The target is a cation-binding protein of the hemerythrin HHE family from bacteria, possibly one domain of a longer chain. Proteins of this family are typically helical bundles that hold metal ions.

Target sequence: MNSTLIFQEPTQAVVLGYAPMDDVHAEFADVIARAAACNDADFMSCLDEVIRHLRSHFEAEDAWMRASDFPPKDCHMQEHAAVLRSADEVCALPAERQVDVGRAFVRELADWFPGHADYLDSALAAWMCKRAHGGKPIVLHRREKSE

The binder is a minibinder of 65 residues with three helices.

Starting binder sequence: MPPPDYLRVLRRLEALSREPDPEGREELEKLKRRFEKKVKAGEATDEDYLEYSREALRIRRIRAQ

The site on the target is mostly helical, running from Cys75 to Arg97 and from Val101 to Lys130, with a loop at Phe70, Pro71 and Pro72 along one edge. It mixes greasy patches (Val83, Val101, Phe105, Trp112, Ala123, Trp127) with charged residues: the acids Glu79, Glu89, Glu108 and Asp118, and the base Arg97. Binder helix 1 lies along Val83 to Trp112, helix 2 sits near Asp118 to Ala123, and helix 3 spans the proline loop, Cys75, Glu79 and Tyr119. The structures and the effects on binding described here are all computed; none of them comes from a laboratory measurement.

Each design below changes the template, meaning the best design so far. At first, the template is the starting binder.

The first design carries two substitutions in helix 3, Asp46 to Val and Leu50 to Ile. In the template, Asp46 packs against the target's Pro71 and Trp127, and Leu50 rests on Pro71 and Pro72. The pair is evaluated for its effect on binding, and the predicted call is strongly unfavorable, so the template stays as it is. The modelled binder shifts on the target: Val46 now lies against Ala33 and Arg34, Ile50 has no lasting contact, and Lys32 loses its salt bridge with Asp118. The likely reason is that the hold on the proline loop is lost, though the pair cannot say which substitution is responsible.

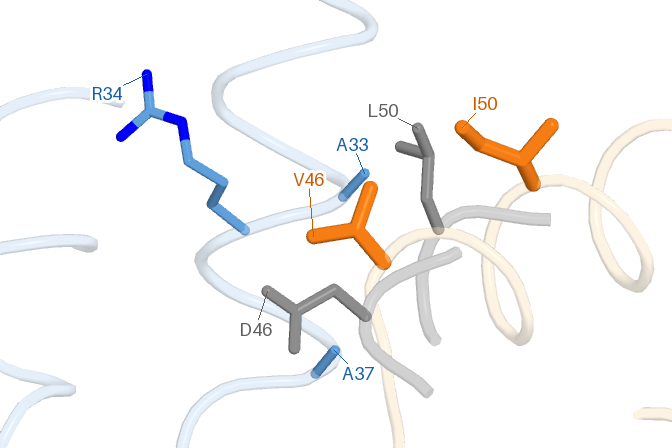
Close-up of Asp46 to Val and Leu50 to Ile, with the old side chains in gray, the new ones in orange and the target's Ala33, Arg34 and Ala37 in blue; the old binder is laid onto the new pose. Only one of the repeated predictions is pictured each time, with dashes for its possible hydrogen bonds; the description keeps to bonds found in a majority of the models.

Next comes Ser53 to Thr, also in helix 3. Ser53 packs on the target's Pro72. In the Thr53 variant, predicted recognition of the target is about equal to that of the template, which is kept. Thr53 still covers Pro72 and also reaches Cys75. The added methyl group is small, which probably explains why so little changes.

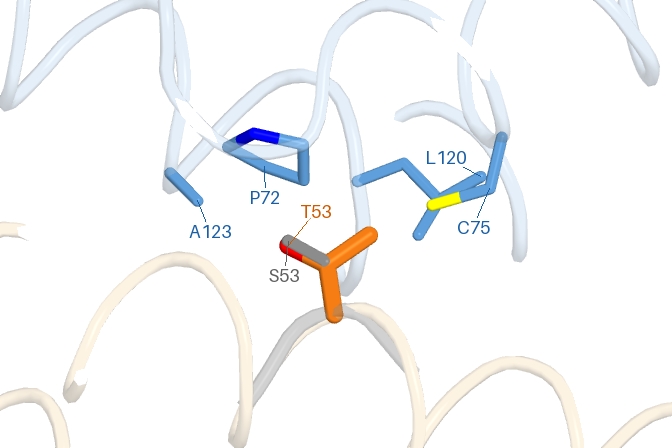
Close-up of Ser53 to Thr, with the target's Pro72, Cys75, Leu120 and Ala123.

The third design changes two residues of helix 1, Tyr6 to Glu and Val9 to Leu. Tyr6 packs on the target's Val101, and Val9 on Glu89. Together the two substitutions are predicted to strengthen binding, and both are carried forward into the new template. Glu6 forms a salt bridge with Arg97 while still touching Val101. Leu9 spreads over Ser86, Glu89, Val90 and Leu93. A plausible reading is that an acid suits the basic Arg97 and a longer greasy side chain fills more of the surface beside it, but the two effects are not separated.

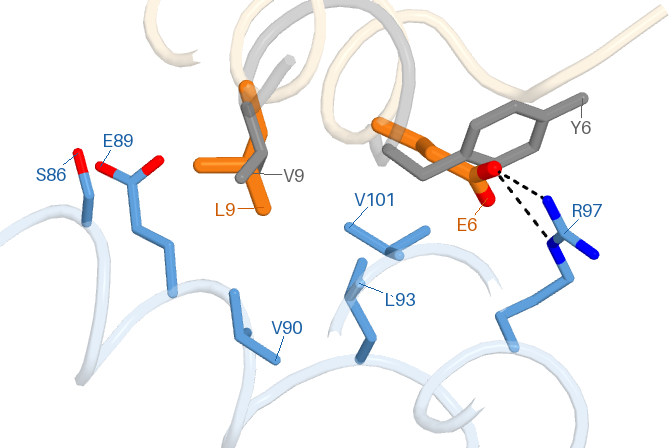
Close-up of Tyr6 to Glu and Val9 to Leu, with the target's Ser86, Glu89, Val90, Leu93, Arg97 and Val101.

On this template, Glu36 to Phe is tried in helix 2. Glu36 has no lasting contact with the target. According to the prediction, the Phe36 variant binds better than the template, and it becomes the new one. Phe36 now packs on the target's Ser122. As this is a single substitution, the predicted gain belongs to it, probably because a large aromatic ring adds contact where the acid made none.

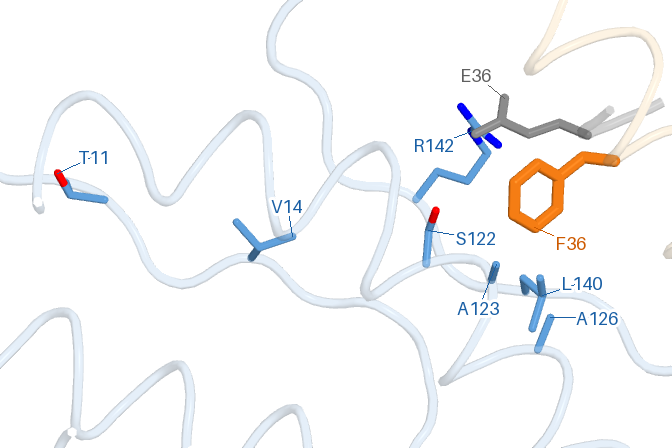
Close-up of Glu36 to Phe, with the target's Thr11, Val14, Ser122, Ala123, Ala126, Leu140 and Arg142.

The next design pairs Leu16 to Tyr in helix 1 with Tyr49 to Trp in helix 3. Leu16 packs on the target's Val83 and Trp112; Tyr49 sits among Phe70, Pro71, Ala123 and Trp127. Evaluated together, they draw an unfavorable predicted call, and the template stands. Tyr16 keeps Trp112 but loses Val83. Trp49 keeps all its old neighbors and adds Ala126, while Asp46 nearby lets go of Trp127. The larger side chains may disturb the packing around them, but the pair does not show which one matters.

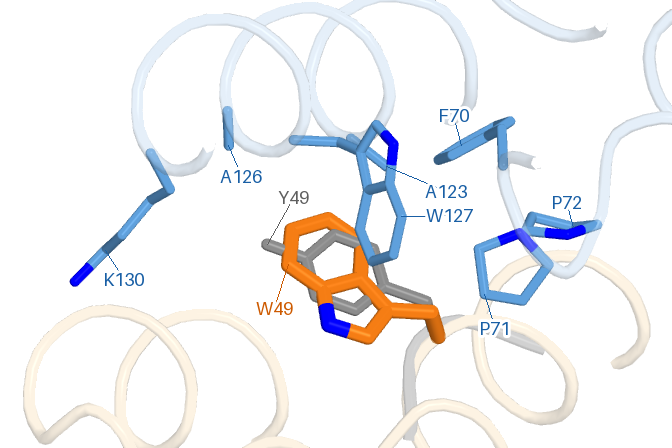
Close-up of the Tyr49 to Trp part of the pair, with the target's Phe70, Pro71, Pro72, Ala123, Ala126, Trp127 and Lys130.

Leu57 to Ile is a gentler test in helix 3. Leu57 packs on the target's Cys75, Glu79 and Leu120. In the Ile57 variant, predicted recognition is about the same as in the template, which does not change. Ile57 touches the same three residues. The two side chains are equal in size and equally greasy, which fits the small effect.

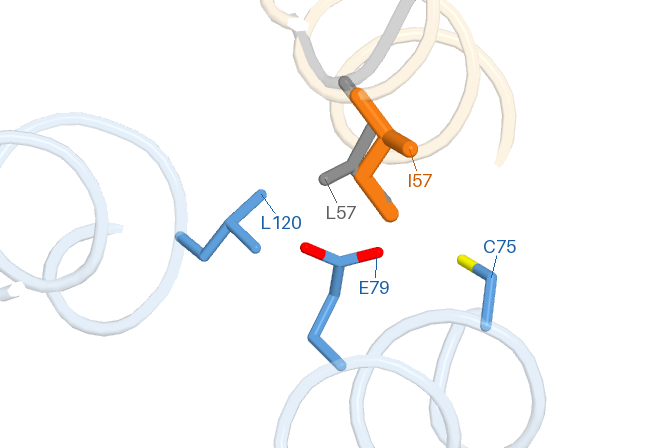
Close-up of Leu57 to Ile, with the target's Cys75, Glu79 and Leu120.

Leu16 to Tyr returns, this time with Glu14 to Arg, both in helix 1. Glu14 lies at the edge of the target's Glu108, acid near acid, with hardly any contact; Leu16 again covers Val83 and Trp112. The combination is predicted to weaken binding, and the template is retained. Arg14 does form a salt bridge with Glu108, but Ser17 loses its hydrogen bond to that same residue, and Tyr16 moves away to Glu79 and Ala82. The new charge pair apparently does not make up for what is lost around it.

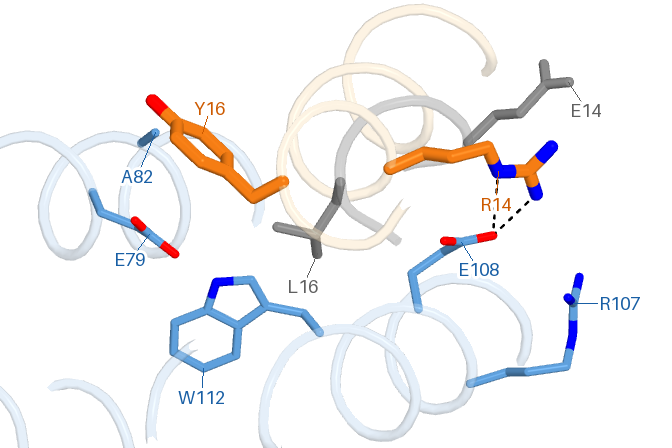
Close-up of Leu16 to Tyr and Glu14 to Arg, with the target's Glu79, Ala82, Arg107, Glu108 and Trp112; the old binder is laid onto the new pose.

Two helix 1 residues shrink in the next design, Leu13 to Val and Ser17 to Gly. Leu13 packs on the target's Ala104, Phe105 and Glu108. Ser17 hydrogen-bonds to Glu108 and packs on Glu108 and Asp111. According to the prediction, this variant binds about as well as the template, which remains in place. Val13 keeps Phe105 and Glu108 and gains Trp112, while Gly17 only grazes Asp111 and Trp112. The hydrogen bond from Ser17 may therefore contribute little, although a gain at position 13 could be hiding its loss.

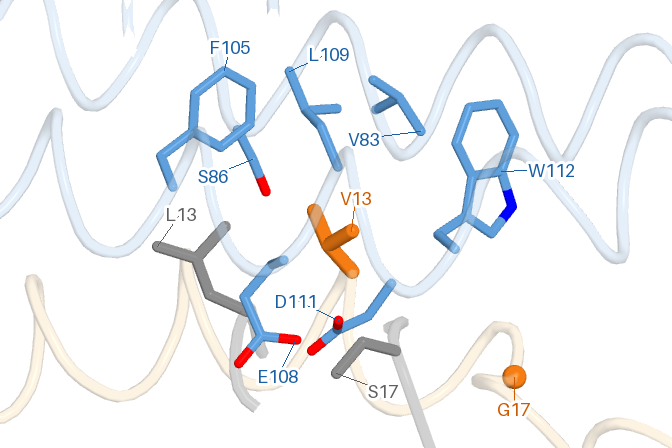
Close-up of Leu13 to Val and Ser17 to Gly, with the target's Val83, Ser86, Phe105, Glu108, Leu109, Asp111 and Trp112.

In helix 3, Tyr52 to Arg is combined with Arg60 to Ala. Tyr52 hydrogen-bonds to the backbone of the target's Tyr119 and packs on Tyr119 and Ala123; Arg60 packs on Gly115. The predicted call is unfavorable by a wide margin, and neither substitution is kept. The modelled binder shifts. Arg52 keeps the hydrogen bond and the contact with Tyr119 but loses Ala123, and Ala60 touches nothing steadily. Trading an aromatic ring for a charged chain beside Ala123 may be costly, but this design alone cannot assign the loss.

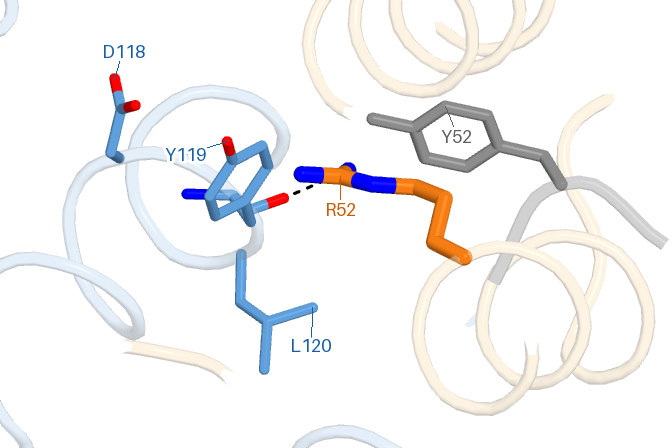
Close-up of the Tyr52 to Arg part of the pair, with the target's Asp118, Tyr119 and Leu120; the old binder is laid onto the new pose.

Pro20 to Arg lies in the loop between helices 1 and 2, where Pro20 has no lasting contact with the target. In the Arg20 variant, predicted recognition is poorer than in the template, which stays. Arg20 has no steady contact either, so the interface does not explain the result. An effect on the binder's own loop is possible, but nothing here shows it.

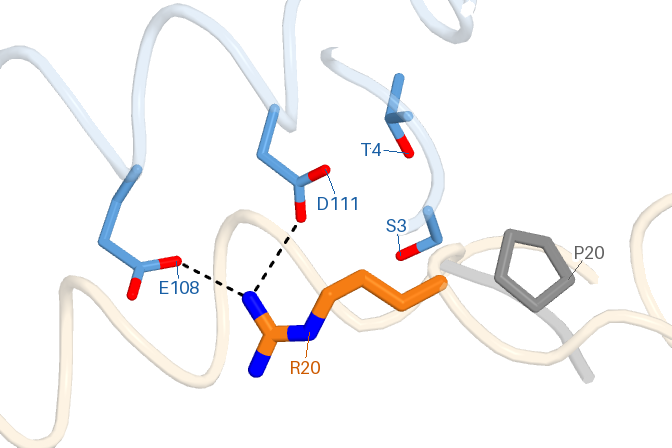
Close-up of Pro20 to Arg, with the target's Ser3, Thr4, Glu108 and Asp111; the old binder is laid onto the new pose.

Position 13 is now tested alone, with Leu13 to Tyr. Leu13 packs on the target's Ala104, Phe105 and Glu108. The substitution is predicted to weaken binding, and Leu13 is kept. Tyr13 reaches Val83 and Leu109 as well as Phe105 and Glu108, but gives up Ala104, and Leu9 loses Val101. More contacts do not mean better binding here; the bulkier, more polar side chain probably fits this greasy patch less well.

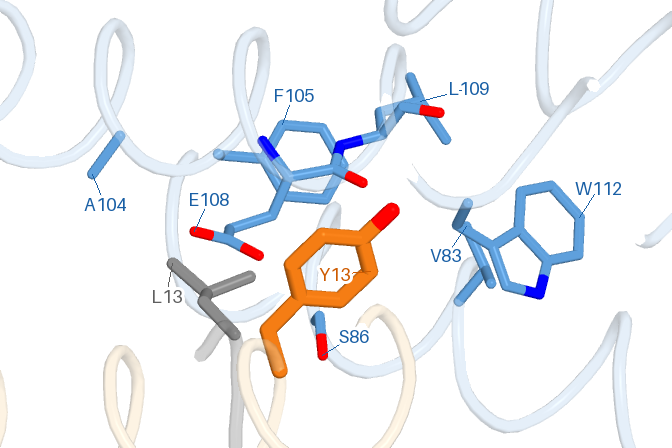
Close-up of Leu13 to Tyr, with the target's Val83, Ser86, Ala104, Phe105, Glu108, Leu109 and Trp112.

The same Leu13 to Tyr is then joined by Arg61 to Met in helix 3. Arg61 holds a salt bridge with the target's Glu79. According to the prediction, the double variant binds far worse than the template, which is unchanged. The pose shifts, Tyr13 keeps only Val83, and Met61 has no steady contact. Since Tyr13 alone is predicted to cost less, Met61 seems to add to the damage, probably because it cannot pair with the acid.

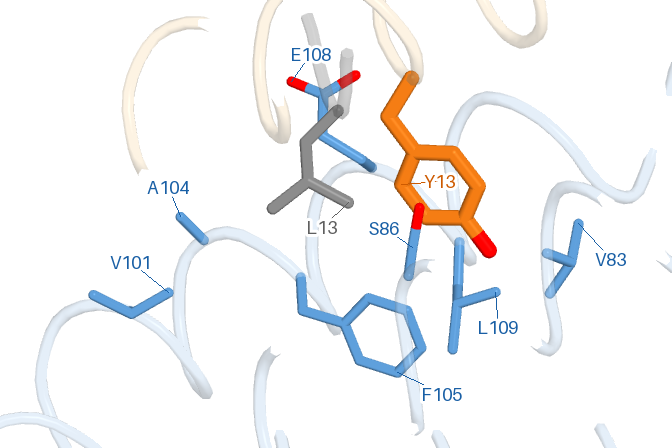
Close-up of the Leu13 to Tyr part of the pair with Arg61 to Met, with the target's Val83, Ser86, Val101, Ala104, Phe105, Glu108 and Leu109.

Lys40 to Arg sits near the end of helix 2, where Lys40 makes no steady contact. The predicted call is neutral, and the template keeps Lys40. Arg40 only brushes the target's Pro137. The charge is the same and the position lies at the margin, so a small effect is unsurprising.

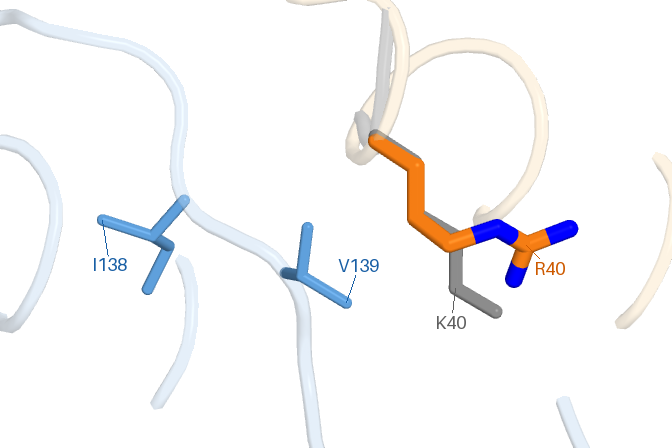
Close-up of Lys40 to Arg, with the target's Ile138 and Val139.

Helix 3 carries the next pair, Tyr49 to Trp with Ser53 to Asn. Tyr49 packs on the target's Phe70, Pro71, Ala123 and Trp127, and Ser53 on Pro72. In this variant, predicted recognition is poorer than in the template, and neither substitution is carried forward. Trp49 again adds Ala126 and Asn53 stays on Pro72, yet Lys32 loses its salt bridge with Asp118 and Phe35 loses Ala123. The loss may come from these neighbors rather than from the altered residues' own contacts.

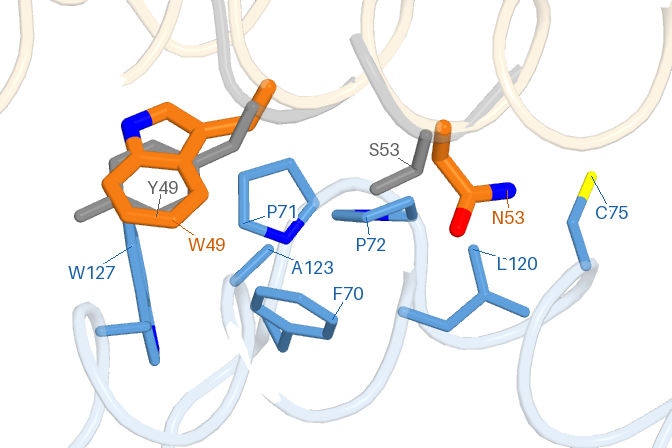
Close-up of Tyr49 to Trp and Ser53 to Asn, with the target's Phe70, Pro71, Pro72, Cys75, Leu120, Ala123 and Trp127.

Lys32 to Asn tests that salt bridge directly. In the template, Lys32 in helix 2 pairs with the target's Asp118 and packs on Tyr119. The substitution is predicted to weaken binding, so Lys32 remains. Asn32 scarcely meets Tyr119 and has no contact with Asp118. The simplest inference is that a neutral, shorter side chain cannot replace a positive charge facing an acid.

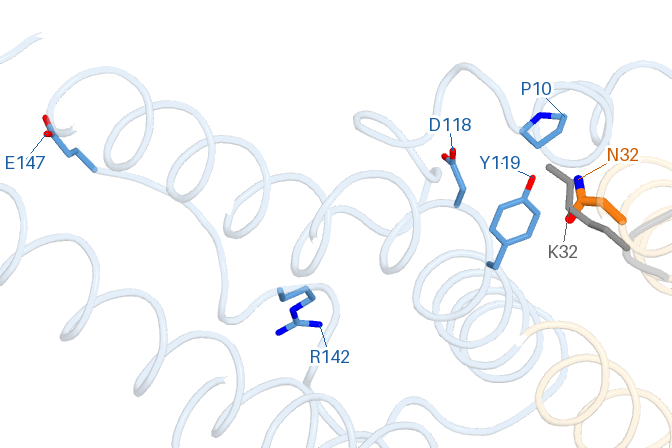
Close-up of Lys32 to Asn, with the target's Pro10, Asp118, Tyr119, Arg142 and Glu147.

One turn earlier in helix 2, Leu28 to Tyr is tried. Leu28 packs on the target's Tyr119. According to the prediction, the Tyr28 variant binds worse than the template, which holds. Tyr28 gains a hydrogen bond to the backbone of Asp118 and packs on both Asp118 and Tyr119, while Ser17 in helix 1 loses its hydrogen bond to Glu108. The local gains do not explain the result; perhaps the larger side chain disturbs the fit elsewhere.

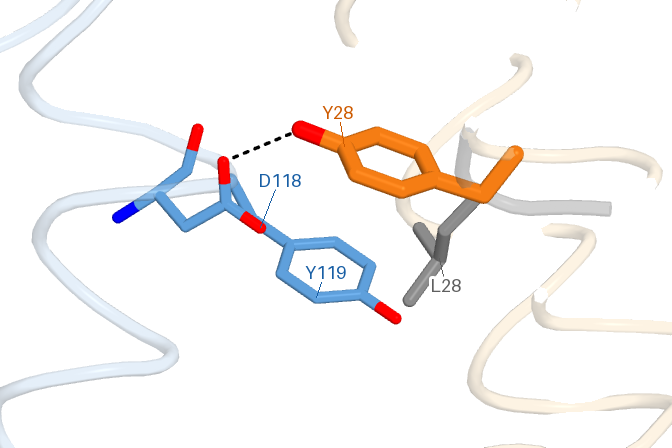
Close-up of Leu28 to Tyr, with the target's Asp118 and Tyr119.

The last design is Arg60 to His in helix 3. Arg60 packs on the target's Gly115. The predicted call is neutral, and Arg60 stays. His60 makes no steady contact, while Arg12 gains a hydrogen bond to Ser86. The contact with Gly115 thus appears to matter little.

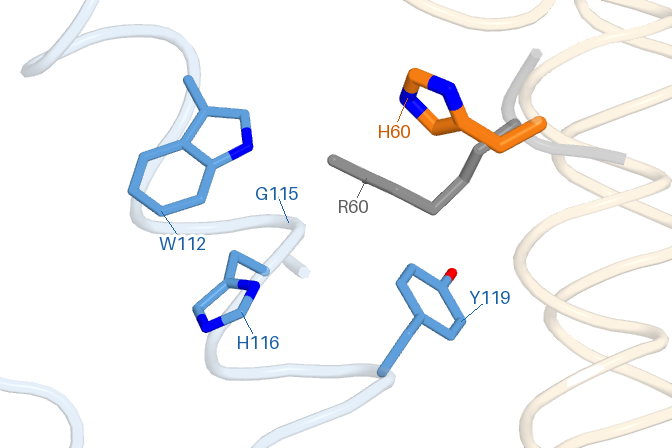
Close-up of Arg60 to His, with the target's Trp112, Gly115, His116 and Tyr119.

The best design overall is therefore the starting binder with Tyr6 to Glu, Val9 to Leu and Glu36 to Phe, and it is predicted to bind better than the start.

Final binder sequence: MPPPDELRLLRRLEALSREPDPEGREELEKLKRRFFKKVKAGEATDEDYLEYSREALRIRRIRAQ

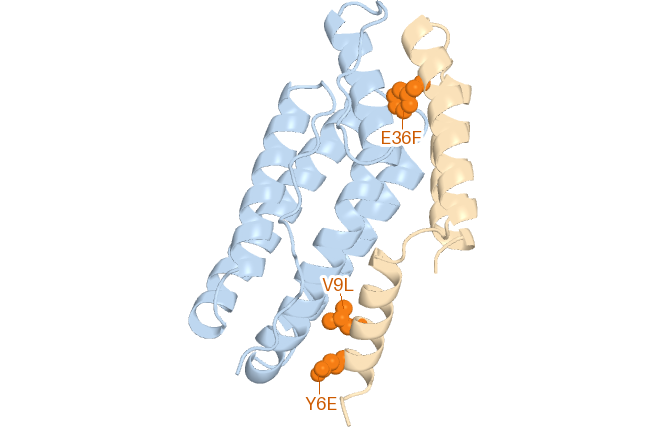
The whole final complex, with the target in pale blue, the binder in pale orange and the side chains that differ from the start as orange spheres.

What does this target want from a binder? Along helix 1, the predictions favor greasy side chains of moderate size. Leu13 suits the patch at Ala104 and Phe105 better than Tyr does, and Val appears tolerable there, though it was seen only together with Gly17. Leu16, against Val83 and Trp112, is probably best left alone, since Tyr appears there only in weaker pairs. Leu9 and Glu6 are favored together, the acid facing Arg97.

In helix 2, the predictions favor a base at position 32 facing Asp118, Leu rather than Tyr at 28, and an aromatic ring at 36 near Ser122. In helix 3, Arg61 is worth keeping opposite Glu79. Tyr49, Tyr52, Asp46 and Leu50 are also safer kept, but the evidence for them comes only from paired substitutions. Positions 40, 53, 57 and 60 accept at least one close or modest change: Arg, Thr, Ile and His, respectively.

The main things to avoid are removing a charge that faces an opposite one and forcing a larger ring into a patch that Leu already fills. A new contact is not a gain in itself: Tyr28, Arg14 and Trp49 all make one in designs predicted to be weaker. And as Pro20 shows, a residue that never touches the target can still matter.